# Editing a helical minibinder against a Segetibacter aerophilus transferase

The starting design was a 93-residue, four-helix minibinder that sat against the helical N-terminal region of a transferase from Segetibacter aerophilus. All structures and binding effects described here were predicted by computation, and none was measured.

Target sequence, possibly one domain of the enzyme: MFSTIHNLIQIFKNNVEYISYPKITGRIELKNKGEFKIGRSVHFQCSSTSNFVGLFKTCTVSVTKGAKLFIDDFSGFSGISIFCSNSIRIGKYVNCGGNVAIWDTDFHPLEMEARRKHDIKKIVTRPVIIEDEVFIGANSIILKGVHIGKGAIIGAGSVVSKSIPGLEVWGGNPARYIRKTS

Starting binder: ENKYERLDRLIPQADIDPEARALLQKAFKIFKRLVKGESKEDMERFAAVNKKRVEALLANGYKEVEFPDPEDKKLYAFLVRDFMAAYATMEAE

This is the structural model for those sequences.
């Protein structure tokens, strides 16, 4: 039994909805207690890597109760980390380089006392929207509340904390405008 | 009704050959055991014994089965199109 059966169990056990069954290379790990919907011809490249050149890891996708994750047609991911506690929408023809993270949550409260008490009701989440044709360079992190416009490019190793207009290239930590795509 | 119970209800209702229905019932029983982390040997044995029957089912089966509930249709399609196809390819190695 290889990754194919493992992935089928993950998809079925986690109630993932799809228009066409996604192509999954390697193993995907899922924890879905909300809604996770996938369009047509979505690719997950989830191979673990050997030591010397490895940036790739298995893919992990978490969707918490009440949260909604949608990945539209023809989008591709390598070693993706998605943690969805509010709403994440990924458009058509979106491509992510290896080890990209997309998180719509702070994971922890901003206030020191709430954090000490593990008060999950104080954790801030805001929707993430990644429009069609966006490319996200390897090892980038997309933070809560970010809206990336159609055709934008995110340079490798970026931390995106602000929304990005379409057809612009941004990069760095924090990511900032570099140039237009044309 | 969870989706395991739902599939158990749907398979007998599929308008397909009785032998194909029995095959799907056996495959789904094995699938449920795999979800629980139980032995892979049953899956390999099933694939080895039933390869031609699985191939015939895939060639003739799922696309003409109608269920009034679209969620039933999706769930049945997973079993026939996605899971049974994975069985068919396991012996290719």
């Amino acid at each position: 039994m290889f990754s194919t059966i493992h992935n089928l169990i993950q998809i079925f056990k986690n109630n993932v909805e799809y228009i066409s069954y996604p192509k999954i290379t390697g193993r995907i790990e899922l924890k879905n207690k909300g809604e996770f919907k996938i369009g047509r011809s979505v690719h997950f490249q989830c191979s673990s890597t050997s030591n010397f050149v490895g940036l790739f890891k298995t893919c992990t996708v978490s969707v918490t109760k009440g949260a909604k994750l949608f990945i539209d047609d023809f989008s591709g991911f390598s070693g993706i980390s998605i943690f969805c506690s509010n709403s994440i929408r990924i458009g058509k023809y979106v491509n992510c380089g290896g080890n990209v993270a997309i998180w719509d949550t702070d994971f922890h409260p901003l206030e020191m006392e709430a954090r000490r008490k593990h008060d999950i009701k104080k954790i801030v989440t805001r929707p993430v929207i990644i429009e069609d044709e966006v490319f996200i360079g390897a090892n980038s992190i997309i933070l809560k509340g970010v809206h990336i416009g159609k055709g934008a490019i995110i340079g490798a190793g970026s931390v995106v904390s602000k929304s990005i207009p379409g057809l612009e290239v941004w990069g760095g930590n924090p990511a900032r405008y570099i140039r237009k795509t044309s | 009704e969870n989706k395991y119970e739902r599939l158990d209800r749907l398979i007998p209702q599929a308008d397909i050959d009785p032998e194909a229905r029995a095959l799907l019932q056996k495959a789904f029983k094995i699938f449920k055991r795999l979800v629980k982390g139980e032995s892979k040997e049953d899956m390999e044995r099933f694939a080895a014994v039933n390869k031609k029957r699985v191939e015939a089912l895939l060639a003739n089966g799922y696309k003409e089965v109608e269920f009034p509930d679209p969620e039933d249709k999706k769930l049945y399609a997973f079993l026939v199109r996605d899971f049974m196809a994975a069985y068919a390819t396991m012996e290719a190695e």

The binder surrounded target Phe12 with Lys3, Tyr4, Leu7, Phe31, Leu75 and Phe78, while its Met43, Phe83 and Met90 covered target Ile5. Binder Asp82 reached Tyr18 and Tyr21 in a nearby target loop. Each trial edited the best binder so far, called the parent sequence.

## Trial 1: p.Glu91Gln

The edit p.Glu91Gln was predicted to be harmless but brought no gain, so it was not kept. Neither side chain at this helix 4 position steadily touched the target, which probably made the charge unimportant.

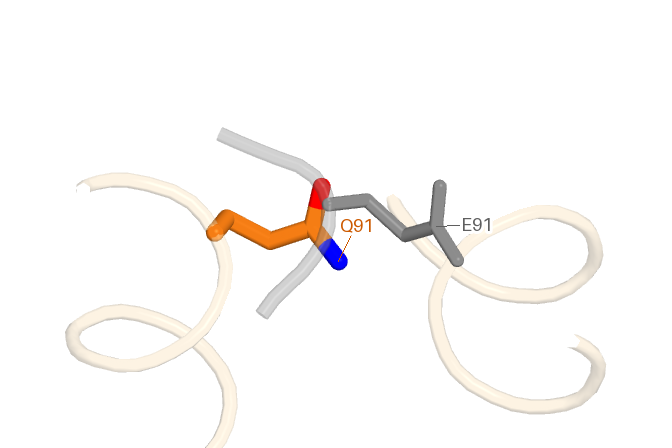
The p.Glu91Gln site, with the old side chain gray and the new one orange; target residues, blue in close-ups, are too distant to appear here. Here and below, any dashes link polar atoms that lie close in one sampled model; the discussion ignores those that don't recur across predictions.

## Trial 2: p.Lys40Glu/p.Leu75Trp

Together, p.Lys40Glu/p.Leu75Trp gave a predicted gain and entered the parent sequence. On helix 3, Glu40 kept the lysine's contact with target Met1 and added a hydrogen bond to its backbone. On helix 4, Trp75 lay against target Phe12 as leucine had, while binder Phe31 gained contact with target Leu8. An acid may suit the target's amino terminus, but neither edit was tested alone.

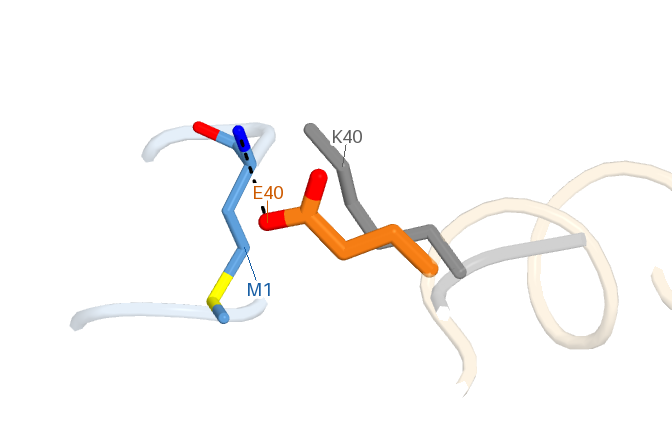
The p.Lys40Glu edit beside target Met1.

## Trial 3: p.Val35Ala/p.Glu40Leu

The pair p.Val35Ala/p.Glu40Leu was computed to be unfavorable and was dropped. On helix 2, Ala35 gave up valine's contact with target Ile9, though its backbone hydrogen-bonded to target Lys13. Leu40 touched target Met1 and Phe2 but lacked glutamate's hydrogen bond. Either trade could have been costly.

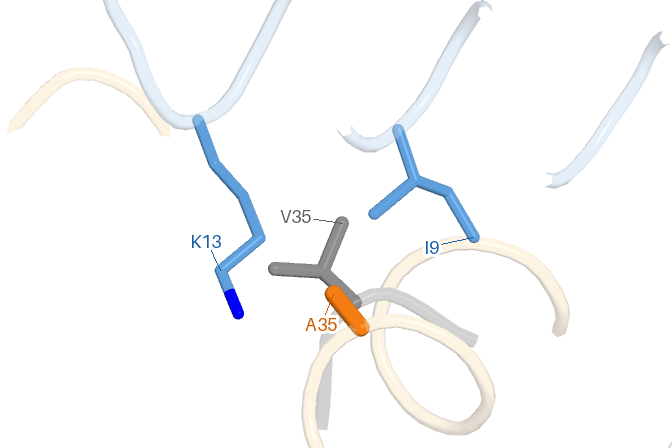
The p.Val35Ala edit with target Ile9 and Lys13.

## Trial 4: p.Glu40Ile/p.Glu91Ile

Predicted affinity was lower with p.Glu40Ile/p.Glu91Ile. Ile40 stayed against target Met1 without the hydrogen bond, and binder Met43 lost target Ile5. Glu91 had only grazed target Phe2, and Ile91 found no lasting partner. Position 40 seemed the likelier cause, although the pairing left that open.

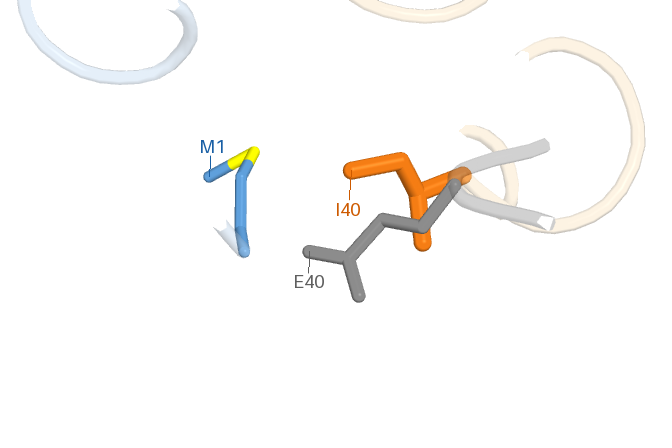
The p.Glu40Ile edit next to target Met1.

## Trial 5: p.Leu7Tyr

A large predicted loss followed p.Leu7Tyr. Leu7, on helix 1, had nestled against target Phe12, and the variant could not be placed reliably on the target. A bulkier ring with a polar tip may not have fitted that hydrophobic cluster.

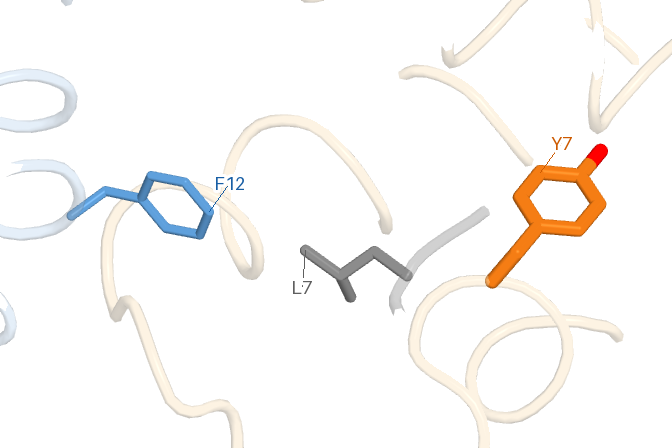
The p.Leu7Tyr variant laid onto the earlier pose, with target Phe12.

## Trial 6: p.Glu66Asp

The edit p.Glu66Asp was predicted to boost binding and was carried forward. Neither acid at this loop position made steady contact with the target. Elsewhere, binder Glu38 gained a salt bridge to target Arg27 and binder Thr89 met target Thr4, while binder Val35 left target Ile9. The contacts did not explain how the shorter side chain brought this about.

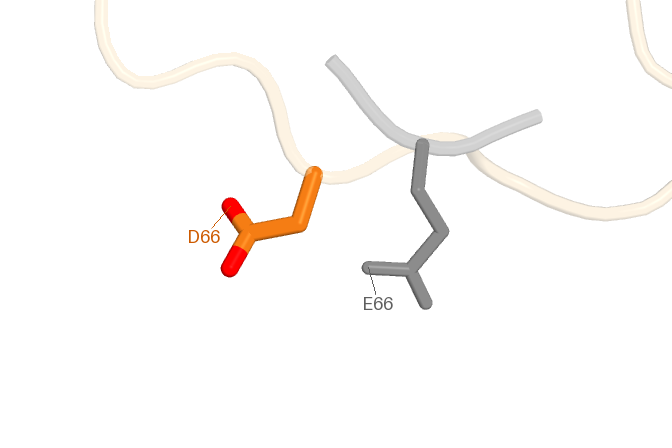
The p.Glu66Asp site, with the old binder laid onto the new pose and no target residue nearby.

## Trial 7: p.Lys3Asp

Reversing a helix 1 charge with p.Lys3Asp was predicted to be very harmful. Lys3 had rested on target Phe12 and hydrogen-bonded to its backbone and to target Asn15. The variant had no dependable binding position, plausibly because aspartate lacks lysine's reach and its donor group.

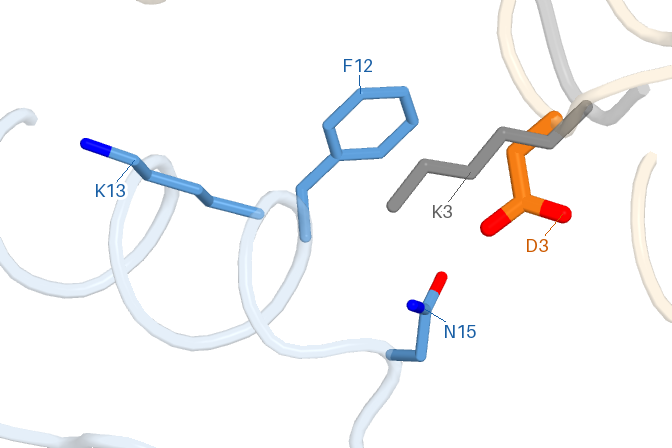
The p.Lys3Asp variant overlaid on the earlier pose, with target Phe12, Lys13 and Asn15.

## Trial 8: p.Val35Arg

With p.Val35Arg, predicted affinity was far lower. Val35 had by now settled against target Phe12 and Lys13, whereas arginine only brushed Lys13. Binder Glu38 lost its hold on target His6 and Ile9, although binder Glu93 gained a hydrogen bond to target Ser3. A long cation probably sat poorly beside the target's lysine.

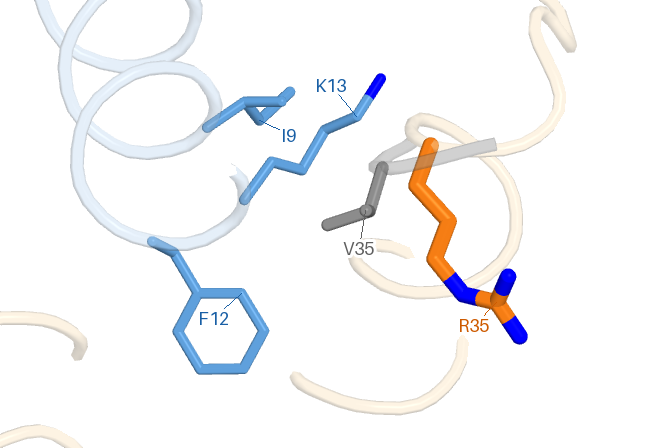
The p.Val35Arg edit with target Ile9, Phe12 and Lys13.

## Trial 9: p.Tyr4Arg/p.Phe46Tyr

Combining p.Tyr4Arg/p.Phe46Tyr was predicted to diminish binding. Arg4 preserved the helix 1 tyrosine's contact with target Phe12, but Tyr46 on helix 3 lost phenylalanine's contact with target Ile5. Despite new packing elsewhere, binder Glu38 again parted from target His6 and Ile9. The added hydroxyl may have suited the nonpolar patch poorly, though either edit could have been responsible.

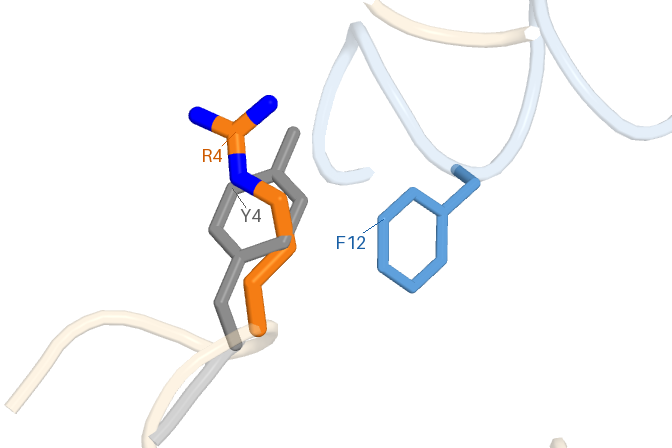
The p.Tyr4Arg edit beside target Phe12.

## Trial 10: p.Glu38Met/p.Phe46Leu

The edits p.Glu38Met/p.Phe46Leu were computed to be strongly unfavorable. From its loop, Glu38 had touched target His6 and Ile9, hydrogen-bonded to His6 and paired with target Arg27, while Phe46 had covered target Ile5. No trustworthy pose emerged for the variant. Methionine cannot form that salt bridge, but losing the aromatic ring may also have mattered.

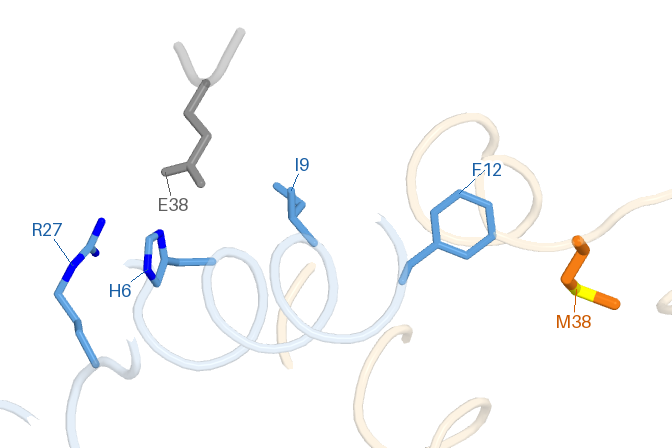
The p.Glu38Met edit laid onto the earlier pose, with target His6, Ile9, Phe12 and Arg27.

## Trial 11: p.Glu38Arg

On its own, p.Glu38Arg produced a large predicted loss. The variant's placement was too uncertain to assign contacts. Arginine put a positive charge where glutamate had engaged target His6 and Arg27, so attraction probably gave way to repulsion.

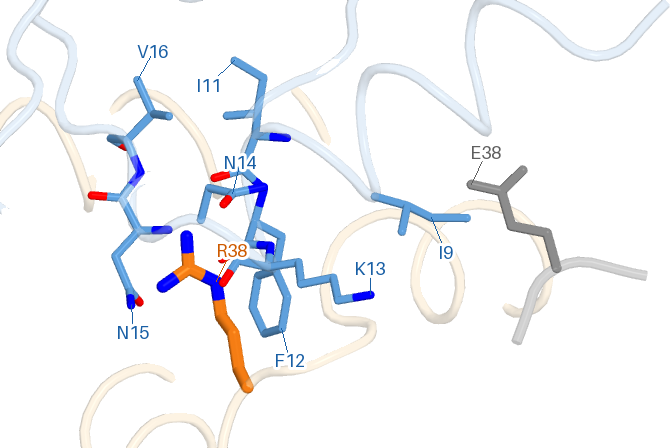
The p.Glu38Arg variant overlaid on the earlier pose, with target residues including Ile9, Phe12 and Lys13.

## Trial 12: p.Asp82Ser

The helix 4 edit p.Asp82Ser was predicted to be very helpful and joined the parent sequence. Like aspartate, serine hydrogen-bonded to target Tyr18 and touched target Tyr21, but it traded packing against Tyr18 for a hydrogen bond from its own backbone. A small, neutral side chain may have let the helix settle better against this aromatic loop.

The wider interface shifted too. Binder Lys3 gained a hydrogen bond to the backbone of target Lys13, and binder Glu40 and Glu44 met target Phe2 and Met1, respectively. Some packing around target Leu8 and Phe12 disappeared.

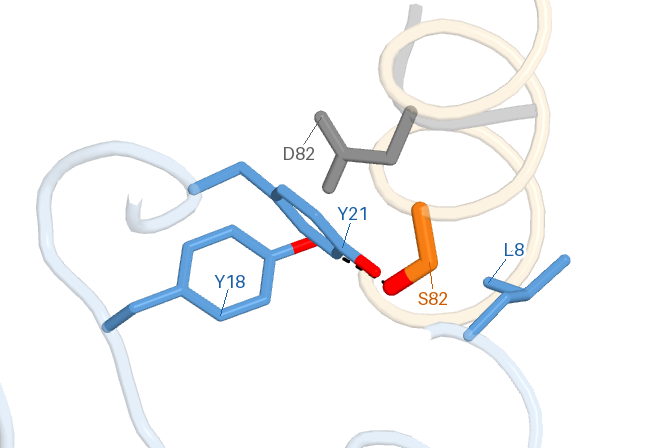
The p.Asp82Ser edit with target Leu8, Tyr18 and Tyr21.

## Trial 13: p.Glu38Tyr

Predicted affinity was much lower after p.Glu38Tyr. Tyrosine kept the contact with target Ile9 but lost glutamate's links to target His6 and Arg27, and binder Met43, Glu44 and Met90 also shed contacts. Nonpolar packing apparently could not replace the carboxylate.

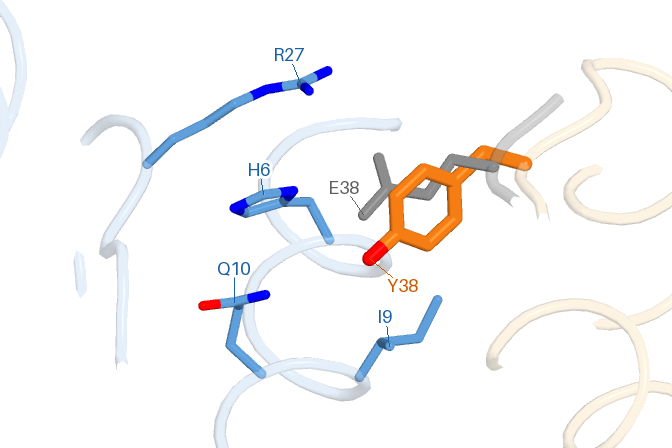
The p.Glu38Tyr edit among target His6, Ile9, Gln10 and Arg27.

## Trial 14: p.Met43Phe

On helix 3, p.Met43Phe was predicted to diminish binding sharply. Methionine had spanned target Phe2, Ile5 and His6, while phenylalanine reached only Ile5. Binder Glu40 regained target Met1, but binder Glu38 lost target His6 and Ile9. The rigid ring probably could not follow a surface that suited a flexible chain.

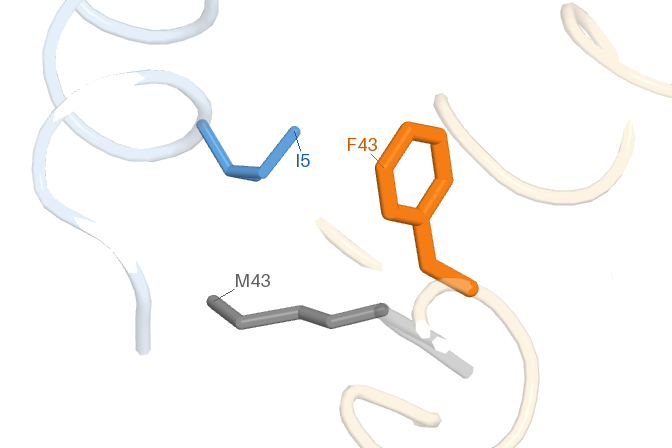
The p.Met43Phe edit beside target Ile5, with the old binder laid onto the new pose.

## Trial 15: p.Arg81Trp

The edit p.Arg81Trp was computed to be highly unfavorable. From helix 4, Arg81 had lain along target Tyr18 and hydrogen-bonded to the backbone of target Ile19. Tryptophan merely skimmed Tyr18, suggesting that reach and a polar tip mattered more here than aromatic surface.

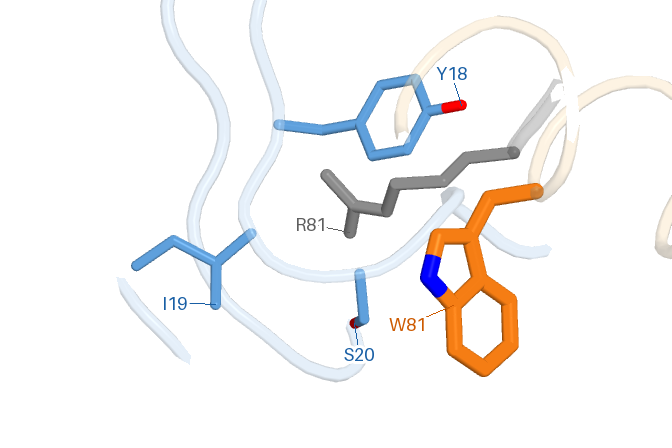
The p.Arg81Trp edit with target Tyr18, Ile19 and Ser20.

## Trial 16: p.Glu38Asn/p.Leu79Ile

Pairing p.Glu38Asn/p.Leu79Ile led to a large predicted loss. Asn38 hardly reached target Ile9 and lacked glutamate's polar contacts, while Ile79 on helix 4 still met target Phe12 as leucine had. That helix also lost contacts with target Asn15 and Ile19. The missing acid fitted earlier results, but a beta-branched residue in the helix could have contributed.

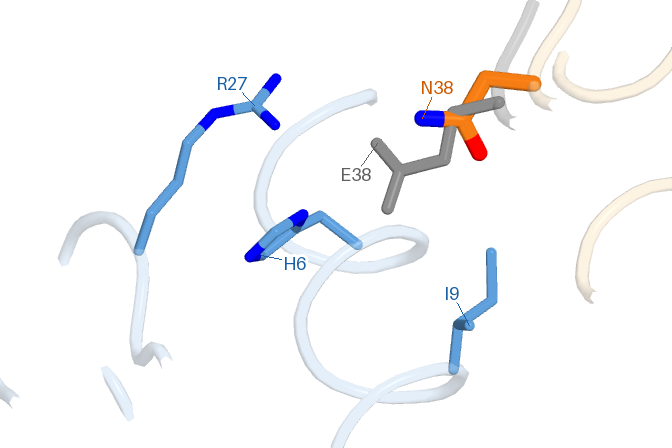
The p.Glu38Asn edit with target His6, Ile9 and Arg27.

## Trial 17: p.Phe78Lys

The helix 4 edit p.Phe78Lys was predicted to be severely harmful. Phe78 had fitted among target Ile11, Phe12, Asn15, Val16 and Tyr18. Lysine offered only a hydrogen bond to the backbone of Val16, probably a poor exchange for such broad packing.

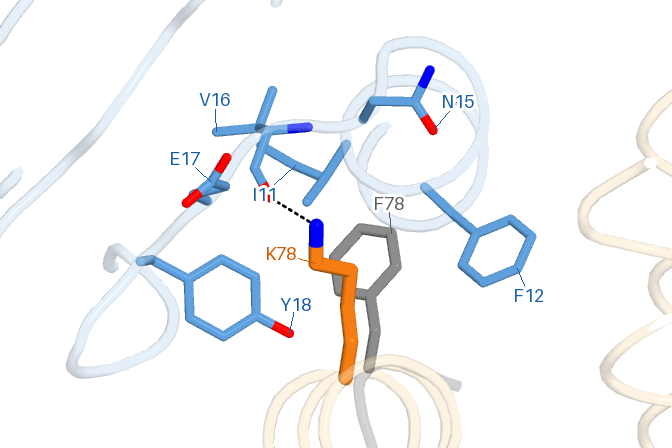
The p.Phe78Lys edit with target residues including Ile11, Phe12, Val16 and Tyr18.

## The resulting design

The best design carried p.Lys40Glu/p.Glu66Asp/p.Leu75Trp/p.Asp82Ser, and its predicted affinity was far higher than that of the starting design. Its interface was modelled with confidence.

Final binder: ENKYERLDRLIPQADIDPEARALLQKAFKIFKRLVKGESEEDMERFAAVNKKRVEALLANGYKEVDFPDPEDKKWYAFLVRSFMAAYATMEAE

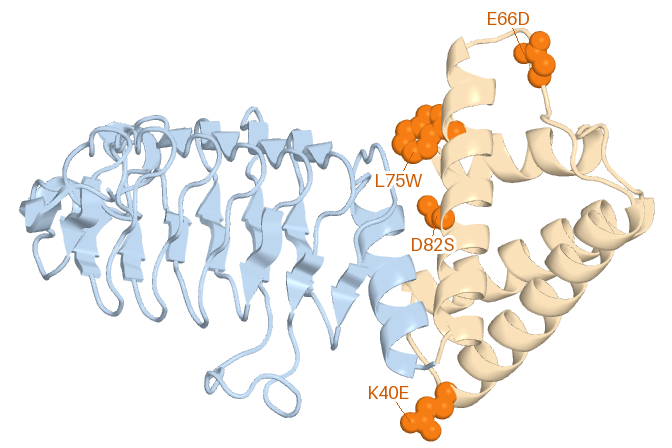
The final complex, with the target pale blue, the binder pale orange and side chains that differ from the start as orange spheres.

## What this target wants from a binder

The predictions favored a close hydrophobic fit along target Ile5, Leu8, Ile9 and Phe12. On the binder, that meant leucine at position 7, flexible methionine at 43 and an aromatic ring at 78, supported by Phe31 and Phe46.

Polar anchors bordered that strip. Binder Lys3 donated hydrogen bonds at the end of the target helix, and binder Glu38 engaged target His6 and Arg27; every variant replacing Glu38 showed a large predicted loss. At the target's Tyr18 loop, the predictions favored long Arg81 beside small, neutral Ser82. Binder Glu40 and Trp75 earned credit only as a pair, and the benefit of Asp66 remained unexplained.

The predictions argued against charge reversal at binder positions 3 and 38, aromatic bulk at 7, 43 and 81, and positive charge in place of the nonpolar side chains at 35 and 78.